Recognition of a methyltransferase-type DNA-binding domain by a nanobody

The target was a bacterial protein containing a methylated-DNA-[protein]-cysteine S-methyltransferase DNA-binding domain. Its site was a helical surface bordered by loops, and the binder was a nanobody of 126 residues. All contacts and binding outcomes were inferred from computed structures, and nothing was measured.

Target sequence: MSTSFFQRVKHIIKRIPKGKVATYGQIAELAGNHRAARQVAWILHSSSEKQSLPWHRVVNSQGEISLKPNHGYEVQKALLKKESIELDEDGHIDLNQYLWKPSMSKWHTEL

Starting nanobody: EVQLLESGGGLVQPGGSLRLSCAASGFTVSDDDMSWVRQAPGKGPEWVSGIMPDEDITYYADSVQGRFTISRDNSKNTLYLQMNSLRAEDTAVYYCARHEDDDDDDDSDPLYADSRGQGTLVTVSS

Backbone model:
Amino acid sequence: MSTSFFQRVKHIIKRIPKGKVATYGQIAELAGNHRAARQVAWILHSSSEKQSLPWHRVVNSQGEISLKPNHGYEVQKALLKKESIELDEDGHIDLNQYLWKPSMSKWHTEL
Amino acid sequence: EVQLLESGGGLVQPGGSLRLSCAASGFTVSDDDMSWVRQAPGKGPEWVSGIMPDEDITYYADSVQGRFTISRDNSKNTLYLQMNSLRAEDTAVYYCARHEDDDDDDDSDPLYADSRGQGTLVTVSS
Repeated sequence: MSTSFFQRVKHIIKRIPKGKVATYGQIAELAGNHRAARQVAWILHSSSEKQSLPWHRVVNSQGEISLKPNHGYEVQKALLKKESIELDEDGHIDLNQYLWKPSMSKWHTEL
Repeated sequence: EVQLLESGGGLVQPGGSLRLSCAASGFTVSDDDMSWVRQAPGKGPEWVSGIMPDEDITYYADSVQGRFTISRDNSKNTLYLQMNSLRAEDTAVYYCARHEDDDDDDDSDPLYADSRGQGTLVTVSS
């Protein structure tokens, strides 16, 4: 039996370190399907899974919060600020500084 | 031109079943991510289920997991939603949605769709 894409995505998100971020596409690639960034977002919008995951550490490839104002944007921004991750004046996180860089060999042994 | 036509909605008692269809034209249903989204009266849209191209990998919102099944029939270019064990809270207009491949910004909004049909009404009432 192989672990499902859904399970692999959850496992990866749980391991994003405090003070770092990952992108939807990065998580999809680590979970085994680099074209599945939308499905990562679908998983994060599942109501029961969002409460148990550090969902605030997931941003788009531009380093932006993708949630809309009054639909989670402000909450995510506040949670990132508590981890000392700052958005610039244009709403971007500096991915050169904050992007998580996990080892691929580790994920092959755990997935 | 792309068109999506939903059908199969209606009035059903709690515990009942319905199968929704989405006939597609202007594209091949197996080439794109496809999804079902619903909107209950007086509420915002809610993503229900999605299916990926290749291998028919499927995803479900927690509220429908185990009760609904998304599928497609490539010979008829049609997407389906089999809905079992229906509840009053499943009452909504159901839309099928098409998602083109778009790799430039990792859009995280599951309700965004490149194309959407007119919807079909499902009413679950005793």

Residues are numbered sequentially along each chain, without an antibody scheme. At the start, binder D33 in CDR1 formed a salt bridge with target R38 and a hydrogen bond to Q39. Binder W47, M52 and Y59 covered target Q39, W42 and I43. In CDR3, H99 and the backbone of E100 met target R38, S108 lay against target Y24, and P110 against target H45. Each variant was made from, and compared with, the best design so far, called the template.

Introduced into this binder, G50R, E100S, D104T and S108Q were a predicted setback for binding, and were dropped. Binder G50 had sat at the edge of target W42, where an arginine may have lacked room. The variant could not be placed reliably on the target, however, so the cause stayed unknown.

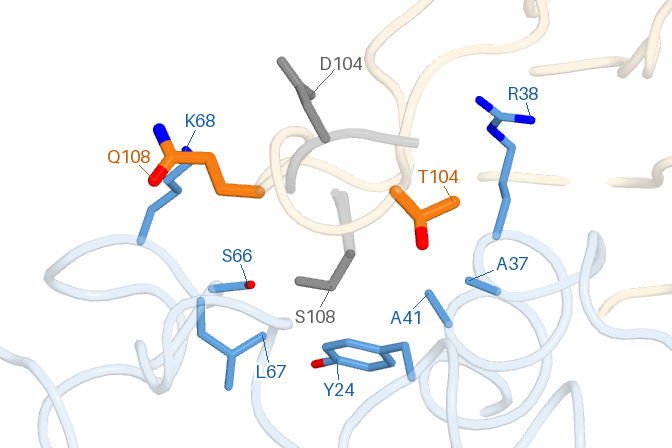
S108Q and D104T, with the variant laid onto the earlier pose near target Y24, R38 and S66; old side chains are gray, new ones orange and target residues blue. Each close-up shows one of several predicted models, with close polar atoms joined by dashes; the description keeps to bonds found in a majority of the models.

For D109G, the model indicated essentially unaltered binding, and the template stood. The aspartate had only grazed target K68, and the glycine brushed target H45 and S66 in a shifted pose that traded contacts elsewhere. In this template the side chain apparently had little to lose.

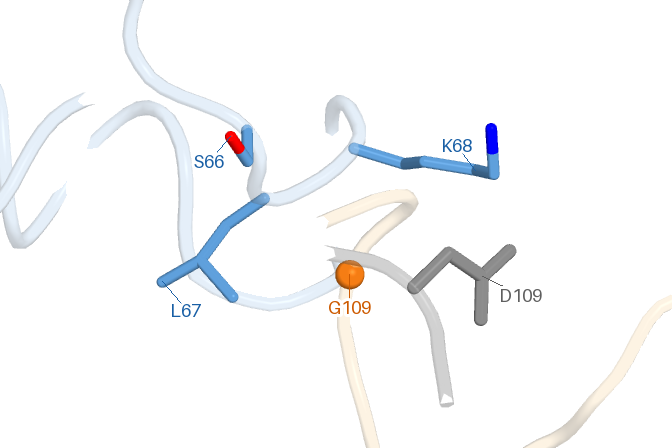
D109G beside target S66, L67 and K68.

Checked in silico, G50A, D106S and S108V looked like a wash and were not kept. The pose moved, and the valine reached target A41 and S66 as well as Y24, while binder positions 50 and 106 stayed loosely engaged. Binder Y59 left target W42, which may have offset the broader packing.

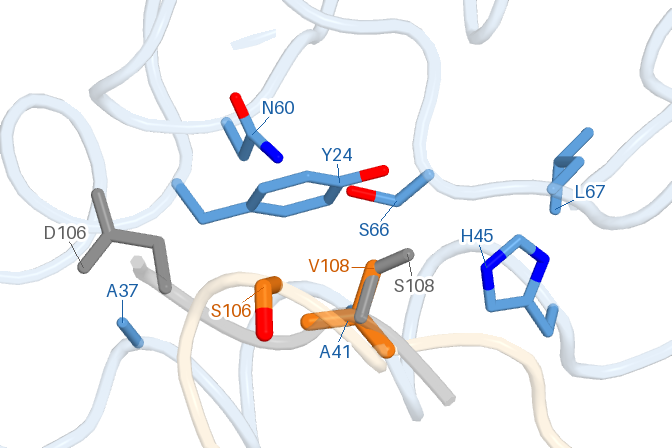
S108V and D106S near target Y24, A41, N60 and S66.

The next variant carried D106T and S108L. It was predicted to bind better and became the template. Where serine had met only target Y24, leucine lay against Y24, R38 and A41 in a shifted pose. An aromatic ring, an arginine's hydrocarbon stem and a methyl group plausibly suited a larger nonpolar partner. Binder T106 made only glancing contacts, but its share of the gain could not be separated.

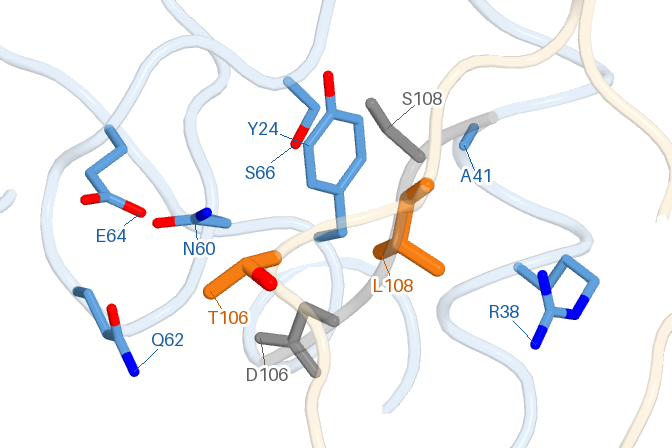
S108L and D106T near target Y24, R38, A41 and N60.

Under H99Y, D105G, T106R and L108M, the computed affinity hardly moved, and the template was retained. The tyrosine kept the histidine's partners, target R38 and W42, and the arginine remained peripheral. Binder M108 gained a backbone hydrogen bond to target S66, while G105 gave up the aspartate's packing against target N60 and S61. Gains and losses may have cancelled.

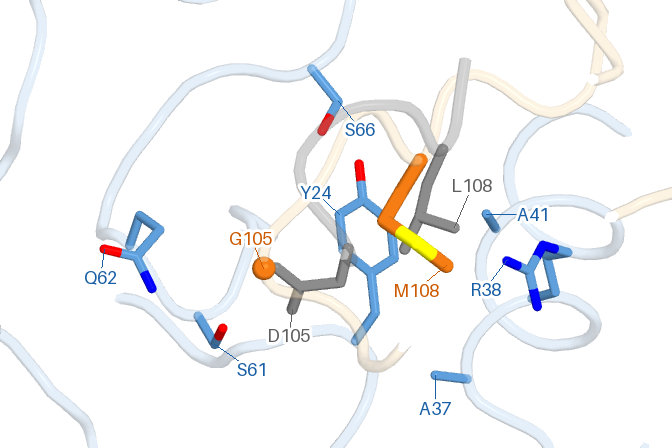
L108M and D105G near target Y24, R38, S61 and S66.

Introduced together, S35G, Y59V, L108W and L111G set predicted binding back and were discarded. The tryptophan lay against target A41 and W42, no longer Y24 and R38, which suggested it was too bulky for the leucine's place. The valine lost the tyrosine's contacts with target F5, N33 and Q39, and the pose shifted. Either change could have contributed.

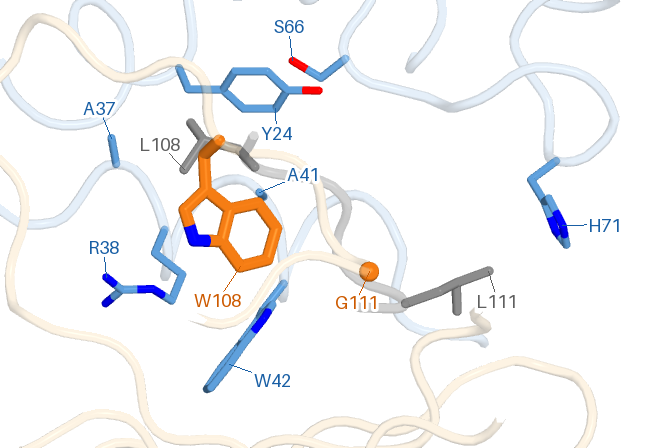
L108W and L111G near target Y24, A41, W42 and H71.

For E55G, D103E, D107N and Y112D, the model gave improved binding, and this variant became the template. Binder Y112 had lacked a stable partner, whereas D112 formed a salt bridge with target K68. Binder N107 added a backbone hydrogen bond to target R38, and nearby CDR3 backbone bonded to target N60 and S61. Binder G55 lost a salt bridge to target R35, and E103 stayed unengaged. The closer hold on the target's loops probably outweighed the losses, though no edit was isolated.

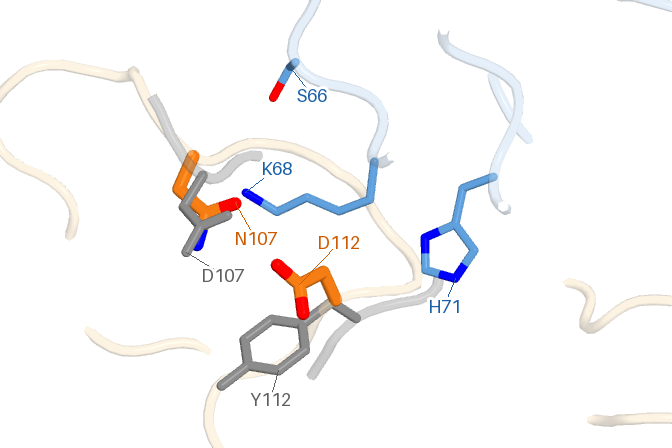
D107N and Y112D near target S66, K68 and H71.

Examined computationally, N107D, L108S and L111I looked like a large downgrade and were rejected. The serine surrendered the packing against target Y24, A37 and R38, the aspartate lost the backbone bond to target R38, and the isoleucine fell away from target H45 and H71. Unedited binder D109 also lost contacts, so much of CDR3 seemed to have loosened at once.

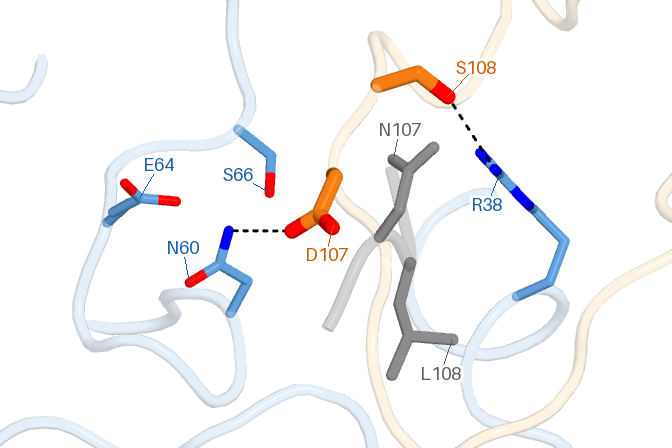
L108S and N107D near target R38, N60 and S66, with the old binder laid onto the new pose.

H99Y was then taken alone. It helped predicted binding and entered the template. Histidine and tyrosine both rested against target R38 and W42, and binder N107 lost its backbone bond, so the contacts did not explain the gain. The larger ring may have fitted the arginine and tryptophan better, a benefit that the companion edits or the older template could previously have masked.

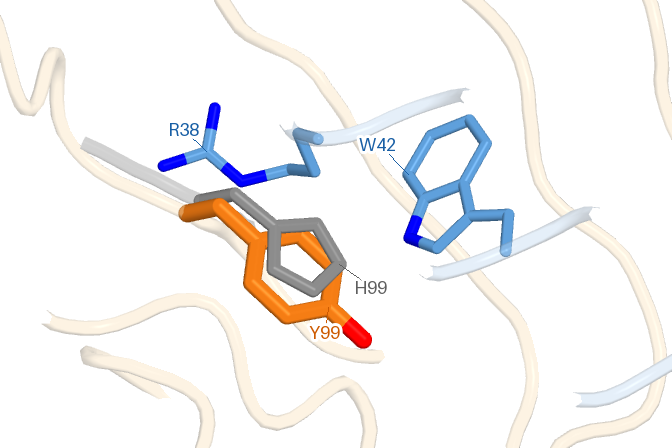
H99Y beside target R38 and W42.

Under D54E, the expected affinity stayed about level, and the template was unchanged. Neither acid at this CDR2 position made lasting contact with the target, so the extra methylene group presumably had nothing to act on.

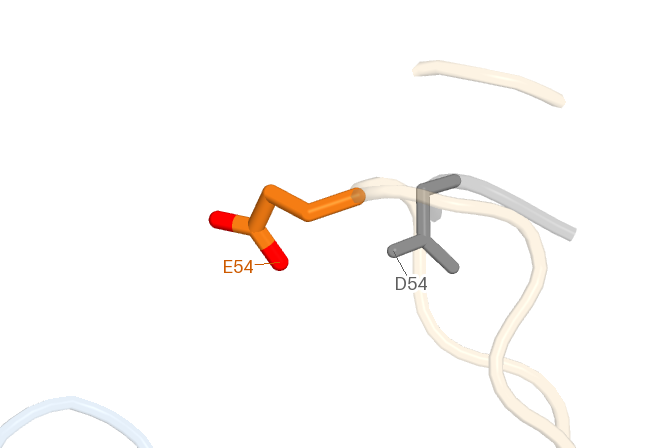
D54E, with no target residue close enough to be drawn.

Introduced as a set, D54E, L108M and A113P were a predicted improvement and were carried forward. The methionine kept the leucine's contacts with target Y24, A37, R38 and S66, while binder E54 and P113 had no steady partners. Elsewhere, framework D62 gained packing and a hydrogen bond with target S48. Since D54E alone had been neutral, a more pliable fit by methionine or a stiffening of CDR3 by proline seemed the likelier cause.

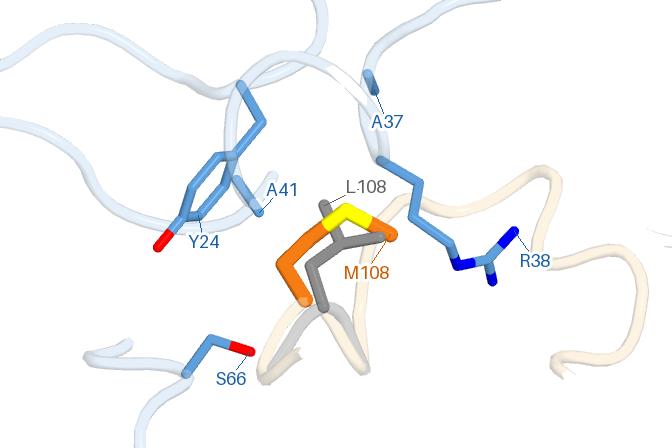
L108M among target Y24, A37, R38, A41 and S66.

For D104N and M108I, the model returned impaired binding, and neither edit was kept. The asparagine preserved the backbone bond to target S61. The isoleucine still lay against target Y24, A37 and R38, but the backbone bond from position 108 to target S66 vanished, as did those from binder T106 to target N60 and S66. Branching close to the main chain may have disturbed this stretch of loop.

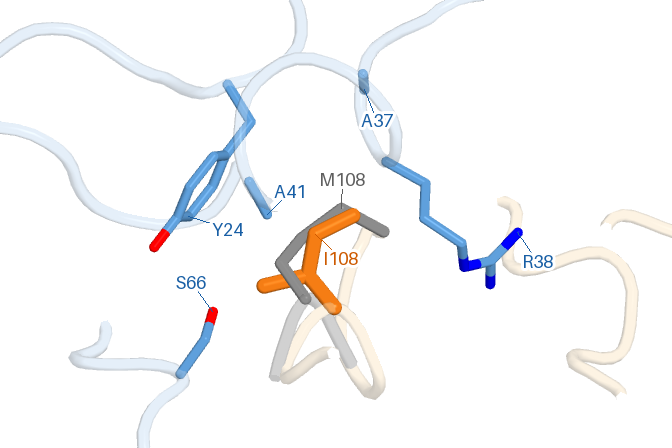
M108I among target Y24, A37, R38, A41 and S66.

Checked in silico, D33N, M52Y and D109P looked like a severe downgrade, and the template stood. The neutral asparagine lost the salt bridge to target R38 and the hydrogen bond to Q39. The proline lost the hydrogen bonds that binder D109 by now made to target H71 and the backbone of K68. The tyrosine found new bonds to target R35, A36 and Q39 in a shifted pose, but these evidently did not compensate.

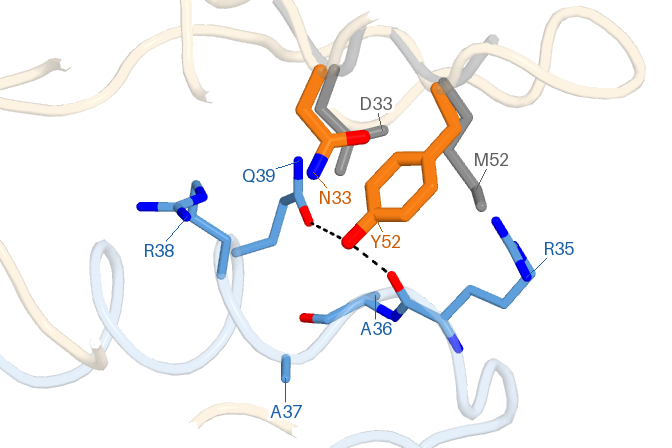
M52Y and D33N near target R35, A36, R38 and Q39, with the old binder laid onto the new pose.

L111I was then taken alone. It hurt predicted binding and was dropped. Leucine had spanned target H45 and H71, whereas isoleucine reached only H71. Binder W47 and D62 also lost contacts with target S46, and binder M108 its backbone bond to target S66. Because the two side chains are isomers, the loss pointed to shape more than hydrophobicity.

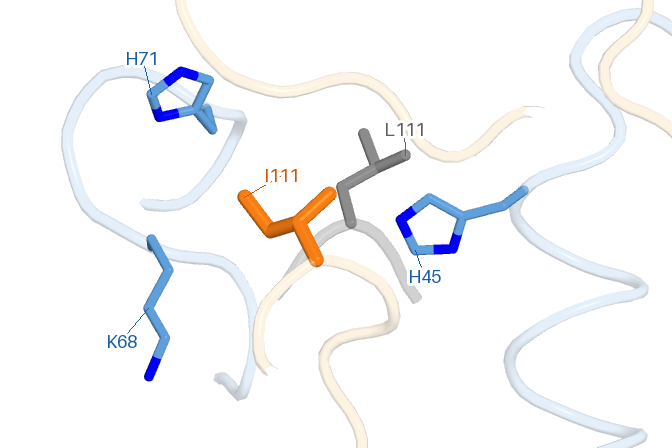
L111I near target H45, K68 and H71.

Under E100A, the modelled affinity scarcely changed, and the template kept its glutamate. The hydrogen bond to target R38 came from the binder's backbone and survived with alanine, suggesting that the acidic side chain added little.

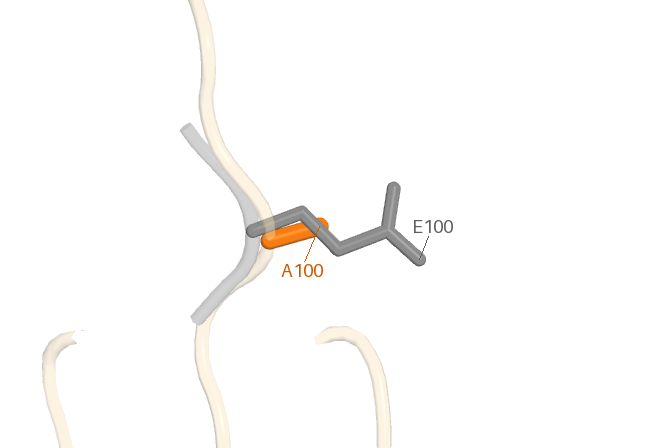
E100A, with no target residue near enough to be shown.

Introduced into the template, D104V, T106L, M108T and D109L were a large predicted setback and were discarded. Binder positions 104, 106 and 108 lost their backbone bonds to target S61, N60 and S66. The short threonine retained only target Y24, and binder L109 let go of target L67, K68 and H71. The valine's new contact with target A37 seemed a poor exchange for this polar network.

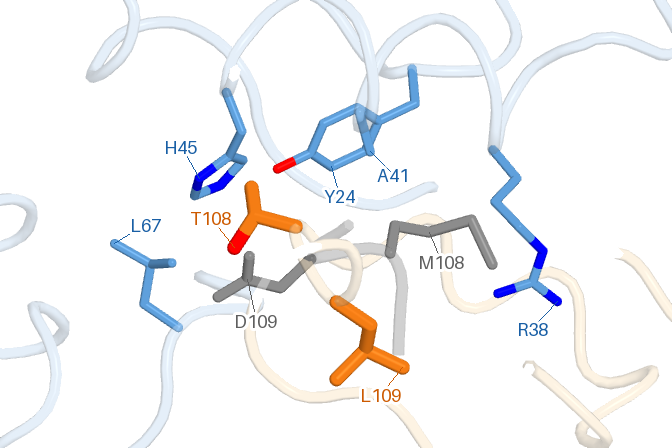
M108T and D109L near target Y24, R38, H45 and L67, with the old binder laid onto the new pose.

For D104L, D105N, T106A and P110W, the model gave greatly impaired binding, and the template was retained. Backbone bonds at binder positions 104 and 106 survived, but the asparagine lost the aspartate's bond to the backbone of target G25. Proline had fitted against target A41, W42 and H45, whereas tryptophan met H45 and L67, and binder Y59 and D62 lost contacts farther away. The bulky ring may have pried the surfaces apart, although it was not tested alone.

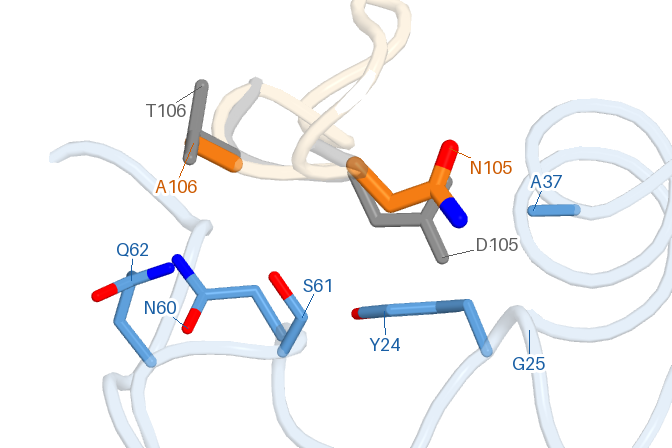
D105N and T106A near target Y24, G25, A37, N60 and S61.

The best design was therefore the template completed by D54E, L108M and A113P, and it was predicted to bind far better than the starting nanobody. Relative to the start, it carried D54E, E55G, H99Y, D103E, D106T, D107N, S108M, Y112D and A113P.

Final nanobody: EVQLLESGGGLVQPGGSLRLSCAASGFTVSDDDMSWVRQAPGKGPEWVSGIMPEGDITYYADSVQGRFTISRDNSKNTLYLQMNSLRAEDTAVYYCARYEDDEDDTNMDPLDPDSRGQGTLVTVSS

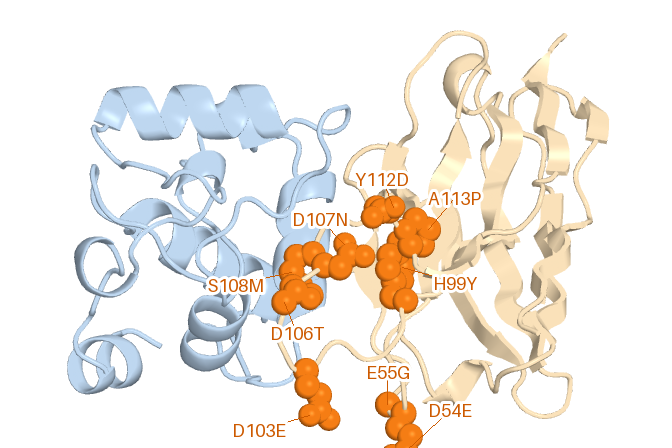
The whole final complex, with the target pale blue, the binder pale orange and the side chains that differ from the start as orange spheres.

In this confidently modelled interface, the predictions favored a binder that covered the target's helical face and hydrogen-bonded to the neighboring loops. Binder position 108 was best served by methionine or leucine against target Y24, A37 and R38, though it was never edited alone. Single edits supported tyrosine at binder position 99, against target R38 and W42, and leucine at 111, against target H45 and H71. Binder W47, M52, Y59 and a compact P110 completed the packing.

The favored design also placed aspartates at matching polar sites: binder D33 at target R38, D62 at target S48, D105 at target G25, and D109 and D112 at target H71 and K68. Position 109 had tolerated glycine early on, when its side chain was scarcely engaged. The predictions disfavored isoleucine at 111, and combinations that put a polar residue, isoleucine or tryptophan at 108, enlarged P110, stripped away the bonds of D33 and D109, or pulled the CDR3 backbone from target N60, S61 and S66.